# Nanobody variants against a Burkholderiaceae NIPSNAP domain-containing protein

The target was a NIPSNAP domain-containing protein from Burkholderiaceae.

Target sequence, possibly a single domain: MEHIFIELWKFKDSWKNAGVDVRTQYVENLLPALQGLLSAGIEIVAWGYNDPGMDRRADYDAFGVYRMPNRALFDEFQKAVAGSGWYDYFEHVNAGGTLVSPPDMLRQHIQLVMPGAAPGSGN

Starting nanobody, numbered sequentially rather than by an antibody scheme: EVQLVESGGGLVQPGRSLTLSCAASGFTVSDAIMGWYRQAPGKQRELVAAIVWRAAFYADSVKGRFTISRDNAKNSIYLQMNSLRPEDTALYYCAAWALIRGRNVQYWGQGTQVTVSS

This is the structural model for those sequences.
């Protein structure tokens, strides 16, 4: 089942102060990972910089949006980011999951179906 | 129209050198992550080398022997292959990952054959 993955990241001082040679080396190490994502069928929908003038703006510098073909790749991507040393350089948050159709989303909001609640638990 | 055209492949003896070229049209190579891939018969396609700005990656099997480069004036990338081995025998593809018409898309060339044989 397709999963949407959204990430936001912000430059830490460790990245800002690393210098061009260190940042270049880190990007060189990322290039095979990018190929791995494409080969696995992960779609990089977009990378972008977070608009500084947005209303209710998240306090992050950049965003990424991905389509994951299945749950396994959705989970593996998170482990890969954590294992890459990314969090040493960037503050980072994730959002994502499986899609809900627009009618189901609206009905569930009306009925107050909470994410993660077991069926019937709130009788 | 996006096109990637590889050239420079051929039959060479072990230990010799070849230079592969990839001429791009429909986009500017400096606006893309450019790469060389190879596929031997019966094997999965593998990344050989990639370049973006001054950052370059090489697969362990070719590191120290192969060099990727970019010529912005000719809108081309190259793969200098030195100390060729029989295991380097493969169809070599140029690839570009670029934002074109608002979409991140990977493009492939048709490939150029490299055969390393005694």
């Amino acid at each position: 089942m397709e999963h949407i993955f959204i990430e936001l990241w912000k430059f830490k001082d460790s990245w800002k102060n690393a210098g061009v040679d260190v940042r270049t080396q880190y990007v060189e190490n990322l290039l095979p990972a990018l190929q791995g994502l494409l080969s696995a069928g992960i779609e990089i929908v977009a990378w972008g910089y977070n608009d500084p003038g947005m209303d209710r703006r998240a306090d992050y510098d950049a965003f990424g949006v991905y389509r994951m073909p299945n749950r396994a790749l959705f989970d593996e991507f998170q482990k890969a980011v954590a294992g890459s040393g990314w969090y040493d350089y960037f503050e980072h948050v994730n959002a994502g999951g499986t899609l809900v159709s627009p009618p189901d989303m609206l009905r569930q909001h009306i009925q107050l179906v909470m994410p993660g609640a077991a069926p019937g638990s709130g009788n | 129209e996006v096109q990637l055209v590889e050239s420079g492949g051929g039959l060479v003896q072990p230990g010799r050198s070849l230079t592969l070229s990839c001429a791009a049209s429909g986009f500017t190579v400096s606006d893309a992550i450019m790469g060389w891939y190879r596929q031997a018969p019966g094997k999965q396609r593998e990344l050989v080398a990639a370049i973006v700005w001054r950052a370059a990656f090489y697969a362990d099997s070719v590191k120290g022997r192969f060099t990727i480069s970019r010529d912005n004036a000719k809108n081309s990338i190259y793969l200098q292959m030195n100390s060729l081995r029989p295991e380097d025998t493969a169809l070599y593809y140029c690839a570009a990952w670029a934002l074109i018409r608002g979409r991140n898309v990977q493009y492939w060339g048709q490939g150029t054959q490299v055969t390393v044989s005694s």

All structures and effects described here were computed, not measured, and remain unverified predictions.

## CDR2 and the target's helices

W53D+R54G gave a far worse predicted binder than the starting design. In the binder's CDR2, Trp53 had rested against target Val20, while Arg54 only grazed target Val20, Thr24 and Glu28. The variant could not be placed reliably on the target. With an aromatic ring and a positive charge removed together, neither mutation could be singled out. The starting design remained the incumbent.

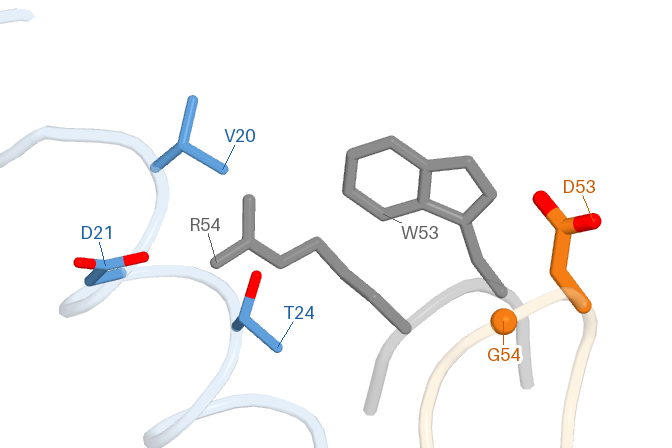
W53D+R54G near target Val20, Asp21 and Thr24, with old side chains in gray, new ones in orange and target residues in blue. In every panel, a dashed line is a polar contact in that particular model; a bond that most other predictions lack is treated as absent in the text.

The binder next received W53Y+F57K, and the predicted outcome was a steep decline in binding. Binder Trp53 had touched target Val20, and Phe57 had covered target Leu31 and Pro32, but the variant had no dependable binding geometry. A charged lysine plausibly suited that nonpolar patch poorly, although its effect was not separated from that of W53Y.

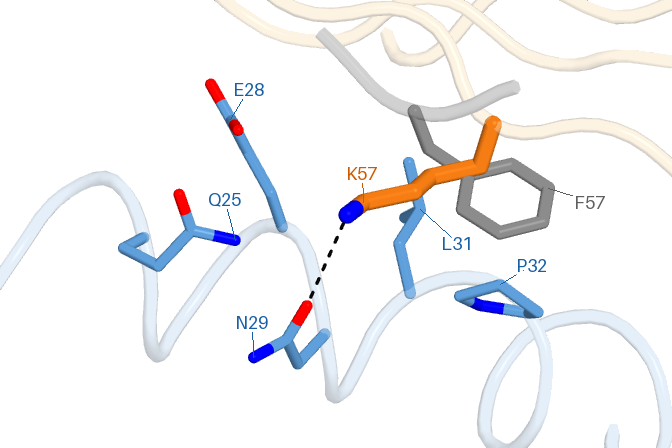
F57K beside target Glu28, Leu31 and Pro32.

## Strand and helix contacts of CDR3 and CDR2

Predicted binding after N104I deteriorated sharply. Asn104, in the binder's CDR3, had formed a hydrogen bond to the backbone of target Val45, and no reliable complex emerged with isoleucine. An isoleucine side chain cannot make that bond, which may have mattered with CDR3 arranged as it was in the starting design.

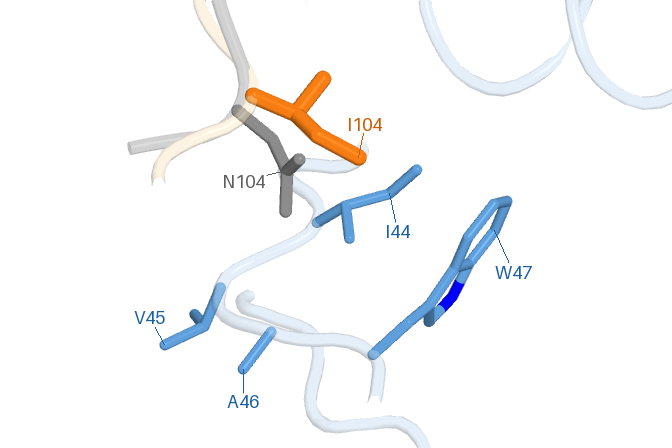
N104I beside target Ile44, Val45, Ala46 and Trp47.

The F57W variant, set against the incumbent, was predicted to be a roughly equivalent binder. Tryptophan preserved this CDR2 position's contacts with target Leu31 and Pro32 and also reached Glu28. The helical surface apparently had room for a larger ring, but the added contact brought no clear benefit, and the starting design was retained.

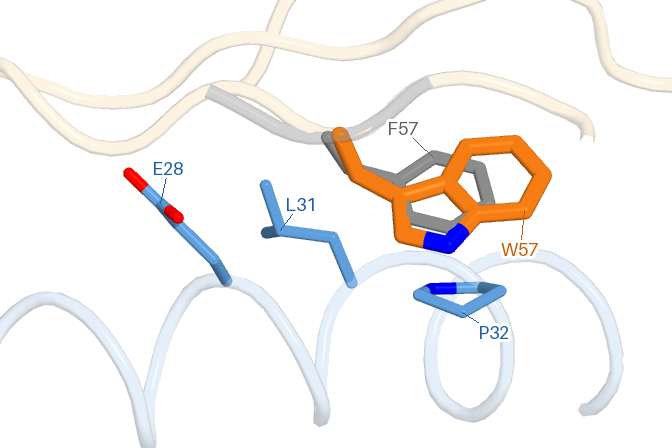
F57W beside target Glu28, Leu31 and Pro32.

The computed effect of W97L on binding was strongly favorable, and this variant became the incumbent. Trp97 in CDR3 had lain against target Leu38, Ile44 and Trp47, whereas leucine touched only Leu38. Binder Asn104 lost its hydrogen bond to the backbone of target Val45 and bonded to that of Ile44 instead. The reduced contact at position 97 did not explain the gain. Possibly the smaller side chain let the binder settle more comfortably where helix and strand meet.

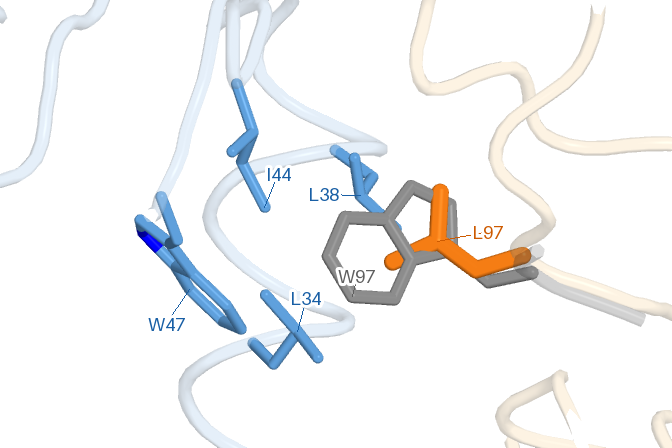
W97L among target Leu34, Leu38, Ile44 and Trp47.

V52W+R54S produced a much worse binder in the prediction. In the incumbent's CDR2, Val52 contacted target Leu31, while Arg54 now lay along target Val20 and formed a salt bridge with Asp21. The variant had no trustworthy placement. Crowding by tryptophan, loss of the charge pair, or both could have been responsible.

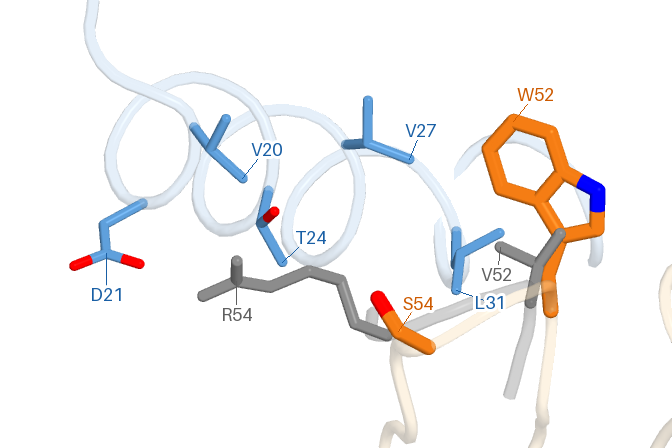
V52W+R54S with target Val20, Asp21, Thr24, Val27 and Leu31.

When L97D was introduced, the outcome was a large decline in expected binding. Binder Leu97 had made a hydrophobic contact with target Leu38, and the aspartate variant yielded no well-defined complex. Burying a carboxylate against a nonpolar surface is costly, which probably made aspartate a poorer fit than either leucine or tryptophan.

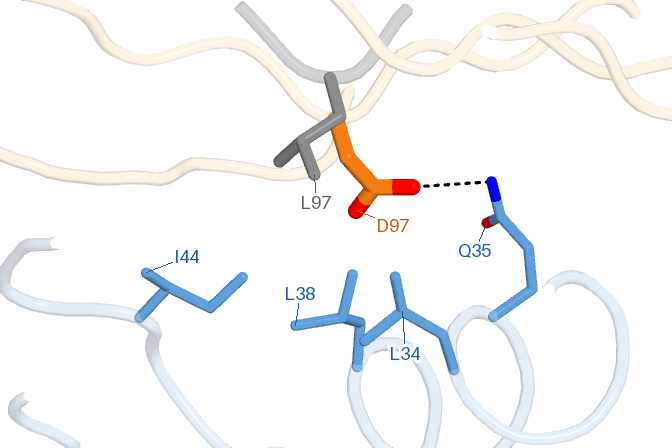
L97D near target Leu34, Gln35, Leu38 and Ile44.

Modelled binding after G102Y deteriorated. Neither glycine nor tyrosine at this CDR3 position made a persistent contact with the target, so the contacts offered no explanation. Glycine permits backbone shapes that other residues disfavor, and the loop may have relied on that freedom.

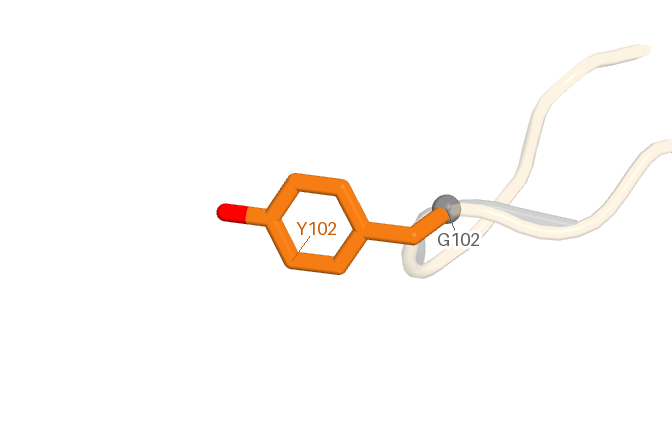
G102Y, with no target residue close enough to be drawn.

Compared with the incumbent, the R54G+F57Y variant was a far weaker predicted binder. Glycine removed the side chain that had met target Val20 and Asp21, while tyrosine added a hydroxyl to the ring that had covered target Leu31 and Pro32. The variant's position on the target was uncertain. Loss of the salt bridge was a plausible cause, but F57Y was not tested alone.

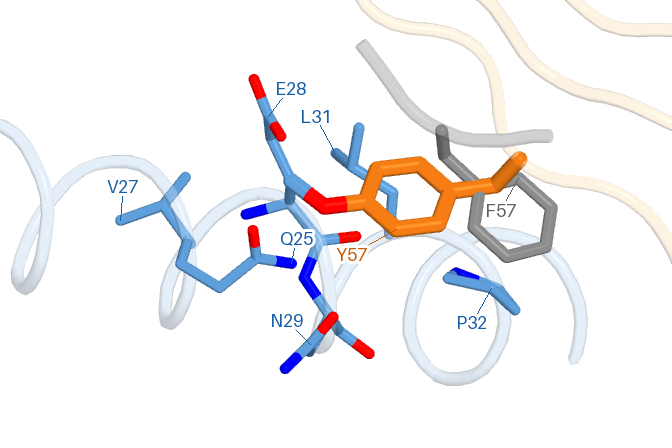
F57Y near target Val27, Glu28, Leu31 and Pro32.

The predicted effect of A56Y+N104Y was strongly unfavorable. The backbone of binder Ala56 had hydrogen-bonded to target Glu28, and Asn104 had both touched target Ile44 and bonded to its backbone. With bulky rings added to CDR2 and CDR3 at once, no convincing complex was obtained, and either ring might have been too large. The design carrying only W97L remained the incumbent.

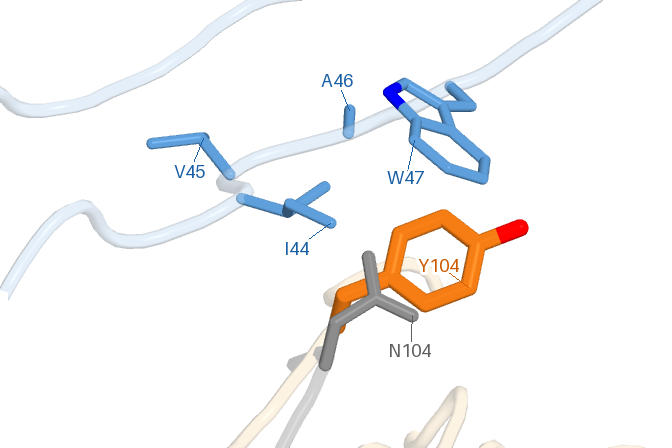
N104Y beside target Ile44, Val45, Ala46 and Trp47.

## CDR3 at the target's strand

N104I, now made alongside Leu97, gave a better predicted binder and was carried forward. Isoleucine gave up the hydrogen bond to the backbone of target Ile44 and made nonpolar contacts with Ile44 and Ala46. Elsewhere, binder Leu97 gained a contact with target Leu34, and binder Arg103 no longer sat near the like charge of target Arg67.

The same mutation had been very damaging alongside Trp97. Its value therefore depended on position 97, perhaps because tryptophan and isoleucine competed for the space around target Ile44.

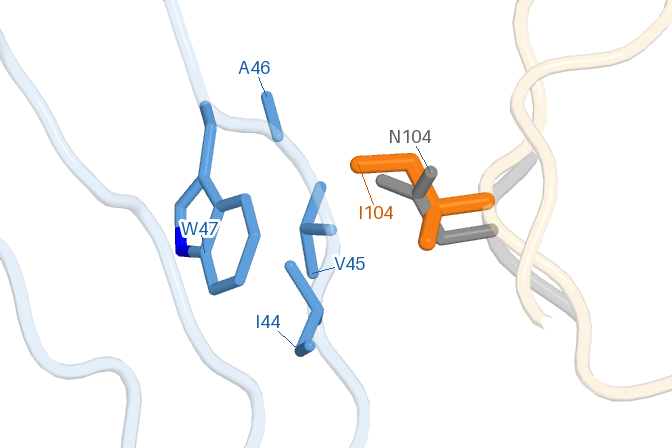
N104I with target Ile44, Val45, Ala46 and Trp47.

The new incumbent then received R103N+I104V, and predicted binding fell steeply. Binder Arg103 had formed a salt bridge with target Glu43, and Ile104 had rested on target Ile44 and Ala46. The variant could not be positioned with confidence. Asparagine lacks the charge and valine has a shorter reach, so either mutation could have loosened the hold of CDR3.

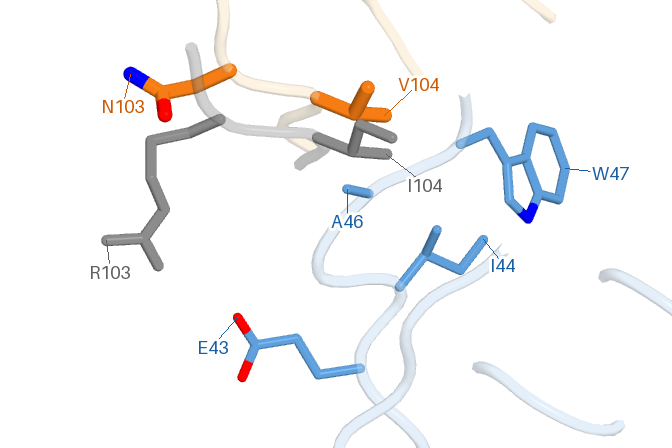
R103N+I104V, laid onto the earlier design's pose, with target Glu43, Ile44, Ala46 and Trp47.

## Along the helical face

Computed binding after A56I+F57W improved, and both mutations joined W97L and N104I in the incumbent. Ile56 kept the backbone hydrogen bond to target Glu28, and Trp57 covered target Leu31 and Pro32 as phenylalanine had. Binder Arg54 gained a contact with target Thr24, suggesting a subtle change in how CDR2 sat. F57W alone had been neutral, but in a different background, so the gain could be assigned only to the pair.

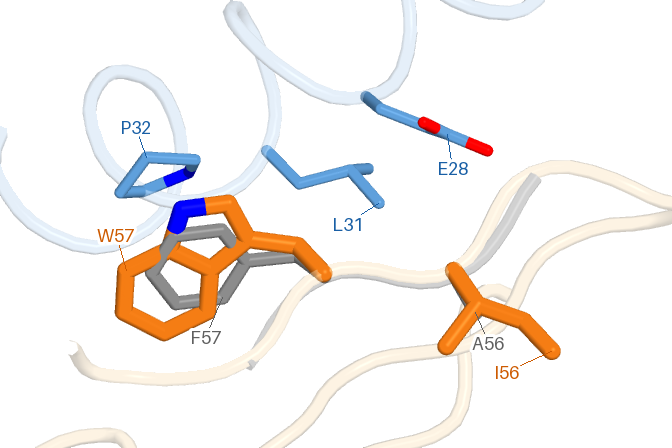
A56I+F57W beside target Glu28, Leu31 and Pro32.

The W57L+Q106R variant, set against this incumbent, was expected to bind far more weakly. It replaced both the aromatic ring over target Leu31 and Pro32 and the CDR3 glutamine that hydrogen-bonded to target Gln35. No reliable arrangement of the two proteins emerged. Reduced nonpolar coverage and disruption of the polar contact were both credible causes.

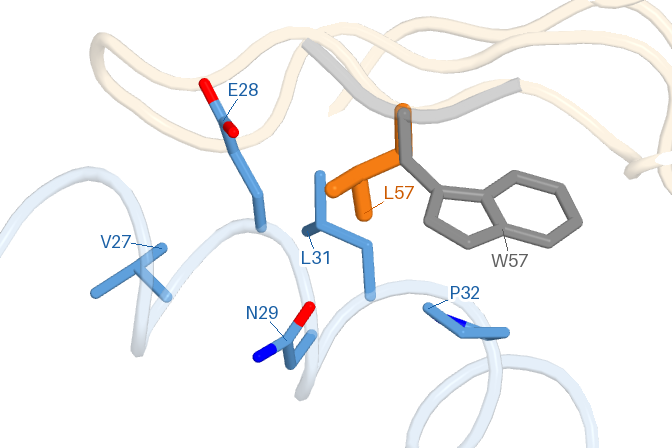
W57L, laid onto the earlier design's pose, near target Glu28, Leu31 and Pro32.

The modelled effect of R54G alone was strongly unfavorable. Arginine had extended across target Val20 and Thr24 and paired with Asp21, whereas glycine only brushed target Thr24 and Glu28. Binder Leu97 also lost its contact with target Leu34. Arg54 thus appeared to anchor CDR2 through both its charge and its long side chain, with consequences reaching CDR3.

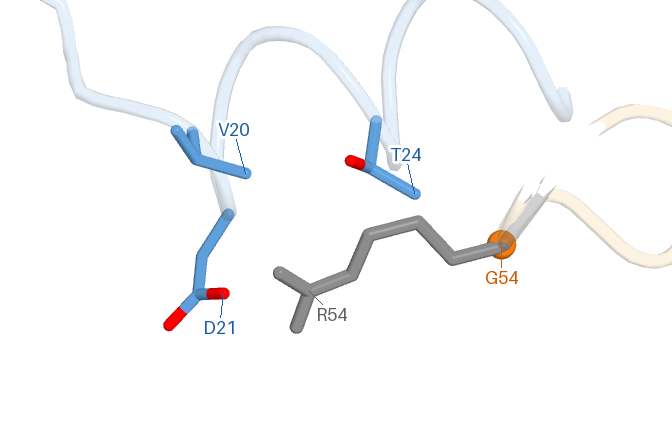
R54G near target Val20, Asp21 and Thr24.

W53D alone produced essentially no change in predicted binding, and the incumbent was kept. Binder Trp53 had touched target Val20, while aspartate made no lasting contact, so that interaction appeared dispensable. Taken together, the single mutations pointed to R54G as the likelier cause of the decline with W53D+R54G, although that pair was tested in the starting design, where Arg54 made little contact.

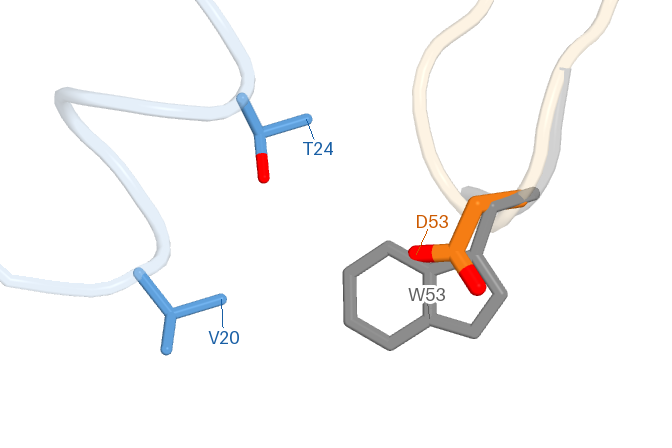
W53D near target Val20 and Thr24.

## The interface as a whole

The best design overall carried A56I+F57W+W97L+N104I. It was predicted to bind far better than the starting design, and its interface was modelled with confidence.

Final sequence: EVQLVESGGGLVQPGRSLTLSCAASGFTVSDAIMGWYRQAPGKQRELVAAIVWRAIWYADSVKGRFTISRDNAKNSIYLQMNSLRPEDTALYYCAALALIRGRIVQYWGQGTQVTVSS

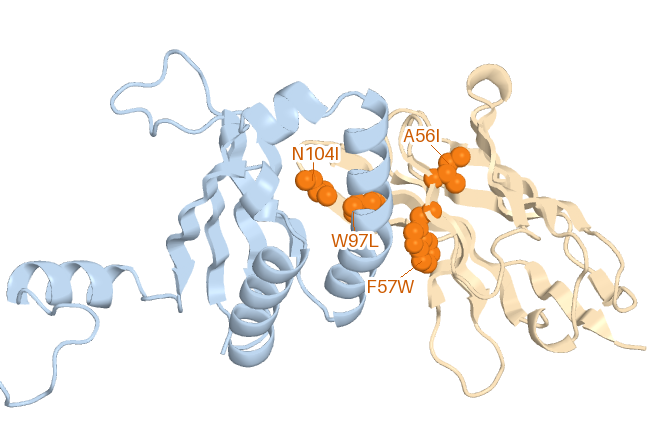
The whole final complex, with the target in pale blue, the binder in pale orange and the side chains that differ from the start as orange spheres.

In CDR3, the predictions favored medium-sized aliphatic side chains: leucine at 97 against target Leu34 and Leu38 and, with that leucine present, isoleucine at 104 against target Ile44 and Ala46. In CDR2, they favored arginine at 54, paired with target Asp21, and an aromatic ring at 57 over target Leu31 and Pro32, best as tryptophan together with Ile56. Binder Ala50 and Val52 also met target Leu31, while Tyr37, Leu47 and Gln106 surrounded target Gln35, although none of these was varied alone. Position 53 tolerated the loss of its ring.

The predictions argued against glycine at binder position 54, tryptophan or aspartate at 97, and tyrosine in place of Gly102. Less certainly, because the mutations came in pairs, they also discouraged bulky rings at 52, 56 and 104, lysine or leucine at 57, shortening Ile104, and giving up the polar contacts of Arg103 and Gln106.